Client: A methionine flanked by two arginines marks this site on a Pseudoalteromonas peptidase M15B domain-containing protein.

The target: MNNIALQALGLDTSHLVEYQNKYVHKEVIKDLDALSKAAKTAGFAFSIASAHRDFQRQAMIWNAKFSGKRPILDKNSAPVDIHHLSDEKIVEAIMLFSALPGTSRHHFGSDLDVYASNCLGAGESLQLEPWEYQSGGPFYEFSCWFDASLSQFGFFRPYDKYRGGVAAEPWHISHLETAYKLEQHVSLNTIQQVISEQDVLGKEAILANLPKLYSQFITNIAKG

The starting minibinder: NATPEEQAKMSLPELIKYKLQKIKEEKAAKGLTDEQLLEAFDRRDYELAMASSNEAITYADIMR

Here is the predicted structure of the unmutated complex.
Amino acid sequence: MNNIALQALGLDTSHLVEYQNKYVHKEVIKDLDALSKAAKTAGFAFSIASAHRDFQRQAMIWNAKFSGKRPILDKNSAPVDIHHLSDEKIVEAIMLFSALPGTSRHHFGSDLDVYASNCLGAGESLQLEPWEYQSGGPFYEFSCWFDASLSQFGFFRPYDKYRGGVAAEPWHISHLETAYKLEQHVSLNTIQQVISEQDVLGKEAILANLPKLYSQFITNIAKG
Amino acid sequence: NATPEEQAKMSLPELIKYKLQKIKEEKAAKGLTDEQLLEAFDRRDYELAMASSNEAITYADIMR
Repeated sequence: MNNIALQALGLDTSHLVEYQNKYVHKEVIKDLDALSKAAKTAGFAFSIASAHRDFQRQAMIWNAKFSGKRPILDKNSAPVDIHHLSDEKIVEAIMLFSALPGTSRHHFGSDLDVYASNCLGAGESLQLEPWEYQSGGPFYEFSCWFDASLSQFGFFRPYDKYRGGVAAEPWHISHLETAYKLEQHVSLNTIQQVISEQDVLGKEAILANLPKLYSQFITNIAKG
Repeated sequence: NATPEEQAKMSLPELIKYKLQKIKEEKAAKGLTDEQLLEAFDRRDYELAMASSNEAITYADIMR
């Protein structure tokens, strides 16, 4: 019970195993491997850009973005100028594409950013941007195949479209059953504790608005 | 340092506080800035990604 809650927060890794030099939840492996093989049969070289991320790394990414040491990107992939924003606006700007530490679905090990490496041309590199998965982009056909196929393997896209919270992330897939078990442990009370007890920049603005941020970003996902 | 057996006896709030304190202590013991630590994590992940794939992955992909 407590181990699952720590896993959900990115504070315990006992549920993870190595798969293709990434770490994923042990319960996801069978379906992930089946999905990968089905994608390859359909002509796509299934590739994992990222999987598990722990609490410490998420907190450092958050603080780097909040402090201006790393760029915050808007929905058009343009840098946000934070110098004239209130802390509350900086928090909202970051949450478009990046989670509060302790609330990232990548903590679960059930969630992955994926692409089809054989769809990139010579000299092209993965940008992990929405245009790559839209009509005219290198992963459009892969994305259409995902729309038809993910649920057969127990996966869904939690950020399938913009709902006023996290931006659409067509690269981001989630193992429904596994993610459901862990996401139930990411509660307002638990988030409040984690944020107040760690050196998270913008913590006063986060805590003052936490119920709104919780409903707008953290729980505002596709039904699966 | 609490043993796994001792941790199993903690309430969830106590255990969260313990884990967060250990992270803070481990970070301080390294004597590096947050920027240096994050750069080291990003570089390691980039190098592992290149070793497991023959495809280029941009630095920005690692930061998501």

Consultant: That binder is our first baseline. All structures and binding outcomes here are computed predictions, not measurements.

Client: What does the binder swap Tyr59Arg do? The helix 4 tyrosine grazes target Arg70.

Consultant: Predicted binding holds level, so the baseline stays. Arginine finds no lasting partner, suggesting this position contributes little.

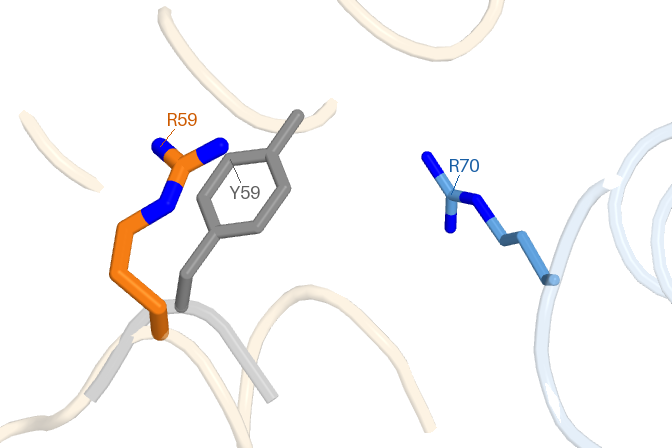
Tyr59Arg near target Arg70, with the old side chain gray, the new orange and target residues blue. Dashes in these pictures mark polar contacts in a single prediction; the text counts only contacts that most of the models share.

Client: And Ile16Thr with Phe41Trp? Ile16, in helix 2, touches target Leu9 and Gln193; Phe41, in helix 3, meets target Arg57 and Met60.

Consultant: This variant comes out behind in the prediction. Tryptophan adds target Gln56, while threonine loses target Leu9. Lost hydrophobic contact may matter, but either swap could be responsible.

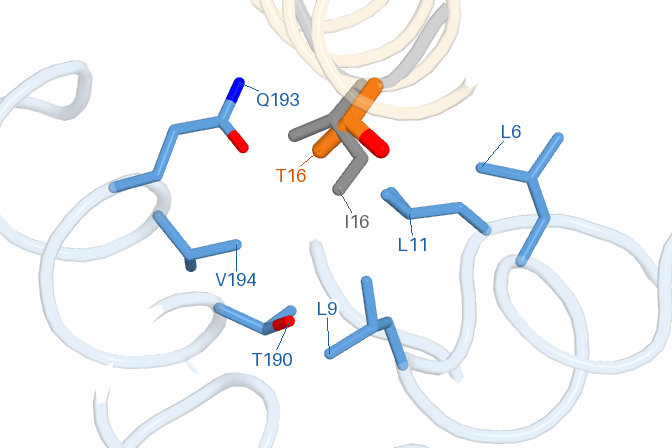
Ile16Thr near target Leu9, Gln193 and Val194.

Client: What about Lys19Tyr with Leu20Ile, in helix 2? Lys19 rests against target Leu6 and Leu11, Leu20 against target Leu11, Phe55 and Val194.

Consultant: The prediction is a tie. Those contacts persist, and isoleucine also reaches target Glu197 and Gln198, polar neighbors that probably offer it little.

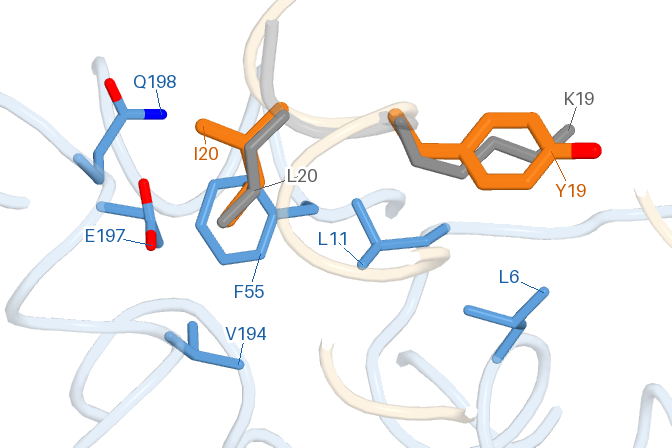
Lys19Tyr and Leu20Ile near target Leu6, Leu11 and Phe55.

Client: How does Thr58Met fare? This loop threonine hydrogen-bonds to the backbone of target Leu126.

Consultant: Modelled binding is about the same. Methionine makes no stable contact, so that bond seems dispensable.

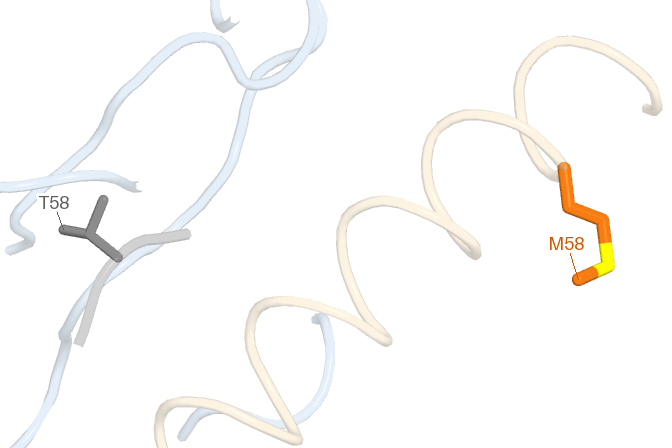
Thr58Met, with the old binder overlaid on the new pose.

Client: And Phe41Glu with Asp42Glu? Phe41 lies against target Arg57 and Met60, while Asp42 forms salt bridges with target Arg57 and Arg70.

Consultant: Together they are predicted to boost binding, and both enter the baseline. Binder Glu41 pairs with target Arg57, and Glu42 with target Arg70. Giving each arginine its own glutamate may help, though neither swap earns credit alone.

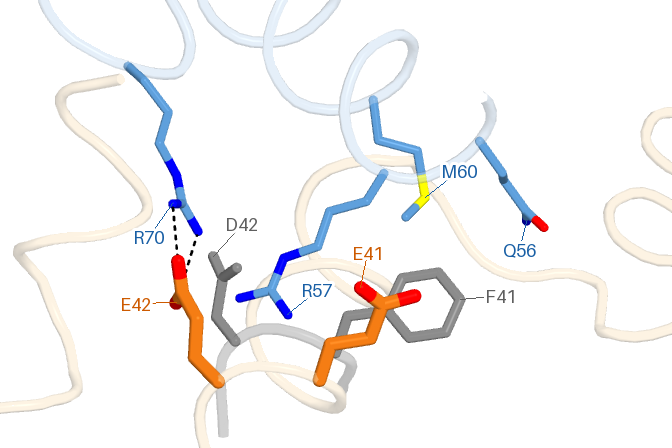
Phe41Glu and Asp42Glu near target Arg57, Met60 and Arg70.

Client: What about Leu20Ile alone, where leucine touches target Leu11, Phe55 and Val194?

Consultant: It draws level in the prediction and is not kept. Isoleucine again adds target Glu197 and Gln198; either shape apparently fits.

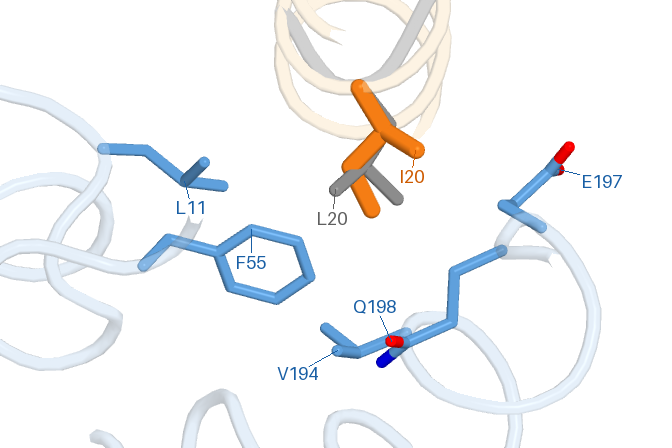
Leu20Ile near target Leu11, Phe55 and Val194.

Client: And Glu41Met, replacing the glutamate paired with target Arg57?

Consultant: It comes out ahead in the prediction and becomes the baseline. Methionine lies against target Arg57 and Met60. A flexible, nonpolar chain covering both probably outweighs a salt bridge, whose charges must shed water to pair.

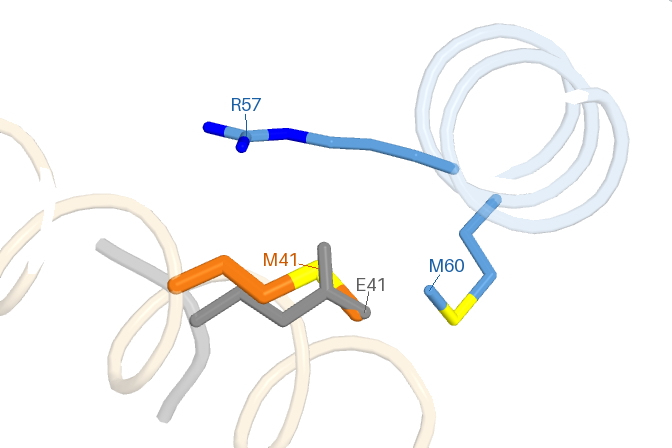
Glu41Met beside target Arg57 and Met60.

Client: What happens with Leu38Tyr? This helix 3 leucine nestles against target Met60, Ile61 and Arg70.

Consultant: The swap is predicted to diminish binding sharply. Tyrosine keeps the same partners, so they alone don't explain it; perhaps its rigid, polar-tipped ring fits poorly.

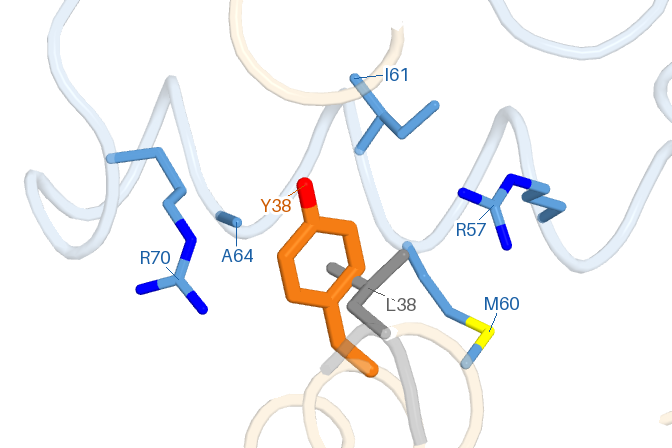
Leu38Tyr near target Met60, Ile61 and Arg70.

Client: And Pro13Ser with Lys27Gln, in helix 2? Pro13's backbone hydrogen-bonds to target Gln193, and Lys27 leans on target Gln56.

Consultant: The prediction puts this variant behind. Each new side chain hydrogen-bonds to the existing partner, but binder Lys24 loses its salt bridge to target Asp199. That loss, or losing proline's rigidity, might outweigh the gains.

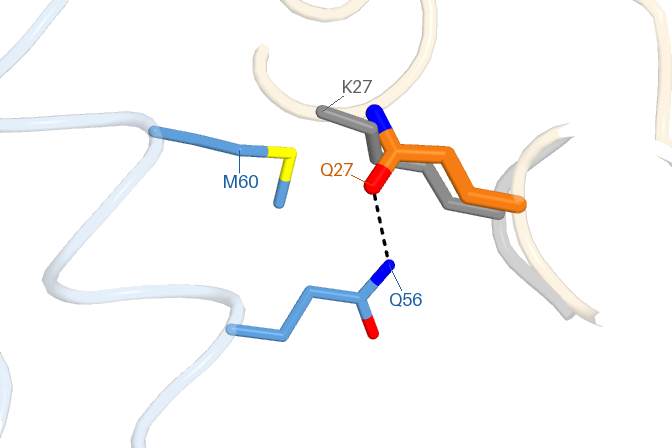
Lys27Gln near target Gln56 and Met60.

Client: How about Asp34Leu, where the helix 3 aspartate touches target Met60?

Consultant: It is predicted to diminish binding. Leucine adds target Asn63 and Lys69, yet binder Leu38 loses target Ile61, so the swap may disturb neighboring packing.

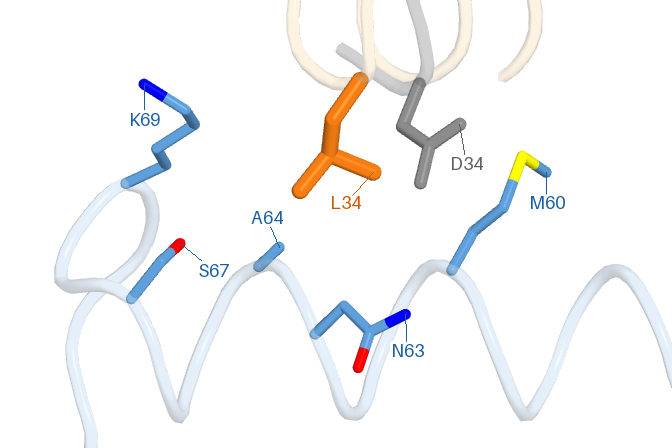
Asp34Leu near target Met60, Asn63 and Lys69.

Client: And Asp61Val? In the baseline, this helix 4 aspartate has no consistent target partner.

Consultant: Valine is predicted to boost binding and joins the baseline. It meets target Leu126, Gln127 and Leu128, while the binder's preceding loop gains contacts with target Ile48, Ala49 and Tyr115. Those leucines likely prefer a nonpolar neighbor to a charge.

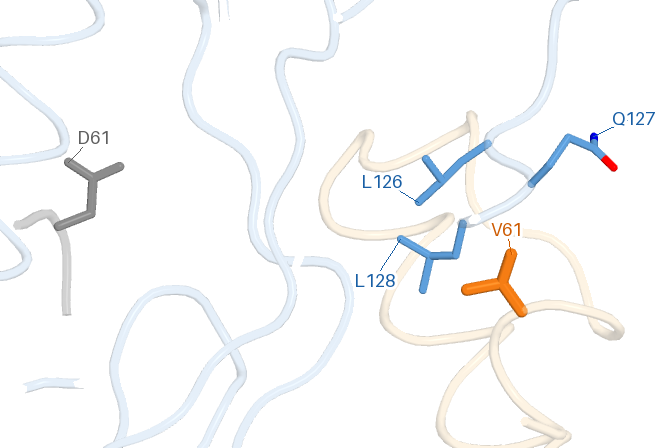
Asp61Val near target Leu126, Gln127 and Leu128, with the old binder overlaid on the new pose.

Client: What does Leu20Val do, shortening the leucine against target Leu11, Phe55 and Val194?

Consultant: Predicted binding barely moves, so leucine stays. Valine keeps target Leu11 and trades the others for target Glu197 and Gln198, suggesting a forgiving position.

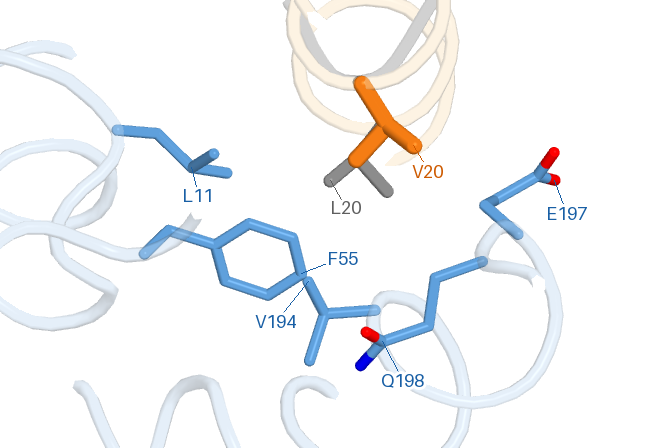
Leu20Val near target Leu11, Glu197 and Gln198.

Client: And Ile16Arg with Asn54Met? Ile16 contacts target Leu9 and Gln193; loop residue Asn54 hydrogen-bonds to target Tyr115 and the backbone of target Ile48.

Consultant: This variant comes out far behind in the prediction. Its placement is too uncertain to assign contacts. Burying a charge or removing the loop's hydrogen bonds could each be costly.

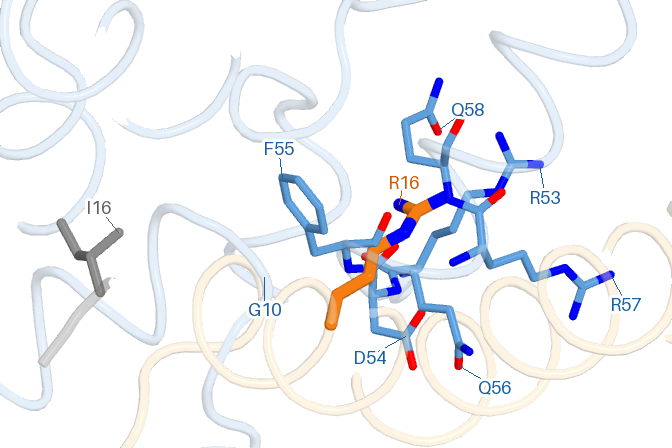
Ile16Arg near target Phe55, Gln56 and Arg57, with the variant overlaid on the earlier design's pose.

Client: What about Leu37Tyr with Glu42Asp, in helix 3? Leu37 touches target Met60, and Glu42 pairs with target Arg70.

Consultant: They are predicted to diminish binding greatly. Tyrosine adds target Gln56, and aspartate bridges target Arg57 and Arg70, but binder Asn54 loses its bond to target Ile48. Either swap might shift how the binder sits.

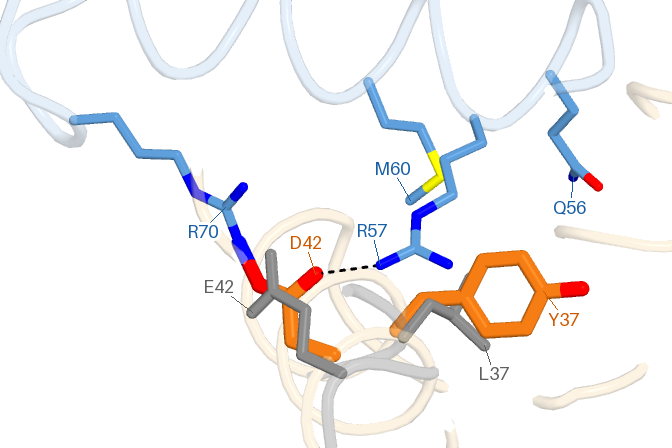
Leu37Tyr and Glu42Asp near target Gln56, Arg57, Met60 and Arg70.

Client: And Met41Ser with Ile57Leu? Met41 covers target Arg57 and Met60; loop residue Ile57 meets target Ala49 and Tyr115.

Consultant: In the prediction, the pair falls far behind. Leucine keeps both partners, whereas serine only brushes target Arg57. Lost methionine packing is the likelier cause, though the swaps aren't separated.

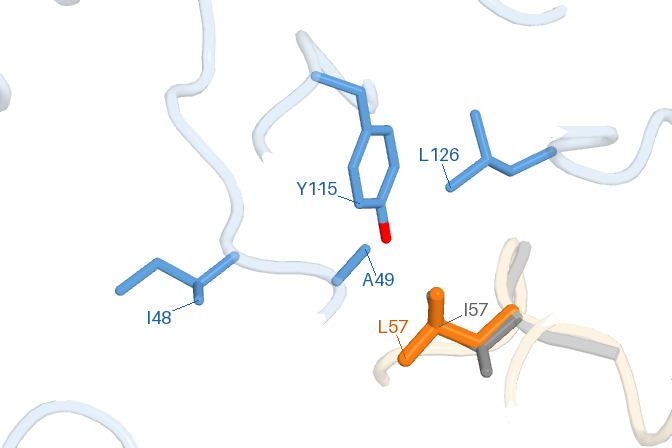
Ile57Leu near target Ala49 and Tyr115.

Client: Which design ranks highest overall?

Consultant: The baseline carrying Phe41Met, Asp42Glu and Asp61Val, which comes out far ahead of the start in the prediction, with a confidently modelled interface.

Its sequence: NATPEEQAKMSLPELIKYKLQKIKEEKAAKGLTDEQLLEAMERRDYELAMASSNEAITYAVIMR

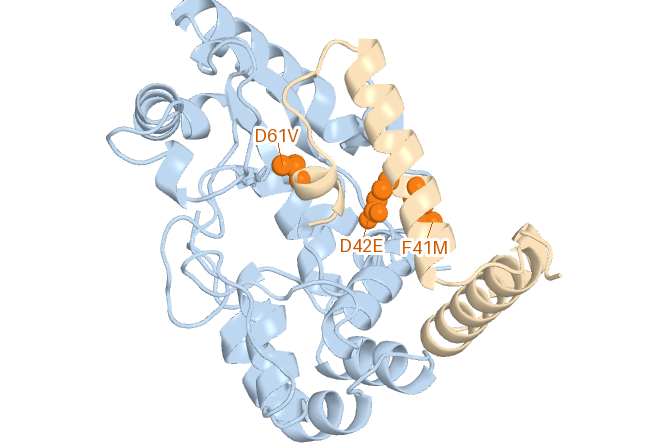
The final complex, with the target pale blue, the binder pale orange and side chains differing from the start as orange spheres.

Client: So what does this target want from a binder?

Consultant: The predictions favor nonaromatic, hydrophobic side chains around target Met60, supplied by binder Leu37, Leu38 and Met41. Beside them, acidic Glu42 and Asp45 pair with target Arg70 and Arg57, respectively. They also favor nonpolar valine at binder position 61, against target Leu126 and Leu128.

On the binder's helix 2, Ile16 and Leu20 cover another hydrophobic patch, with position 20 accepting isoleucine or valine too. Keeping Ile16 and the hydrogen-bonding Asn54 looks prudent, though that evidence comes from paired swaps.

The predictions disfavor tyrosine at binder position 38 and leucine at 34 and, less certainly, polar residues at 16, tyrosine at 37, and serine or tryptophan at 41. Fit appears to matter more than added contacts.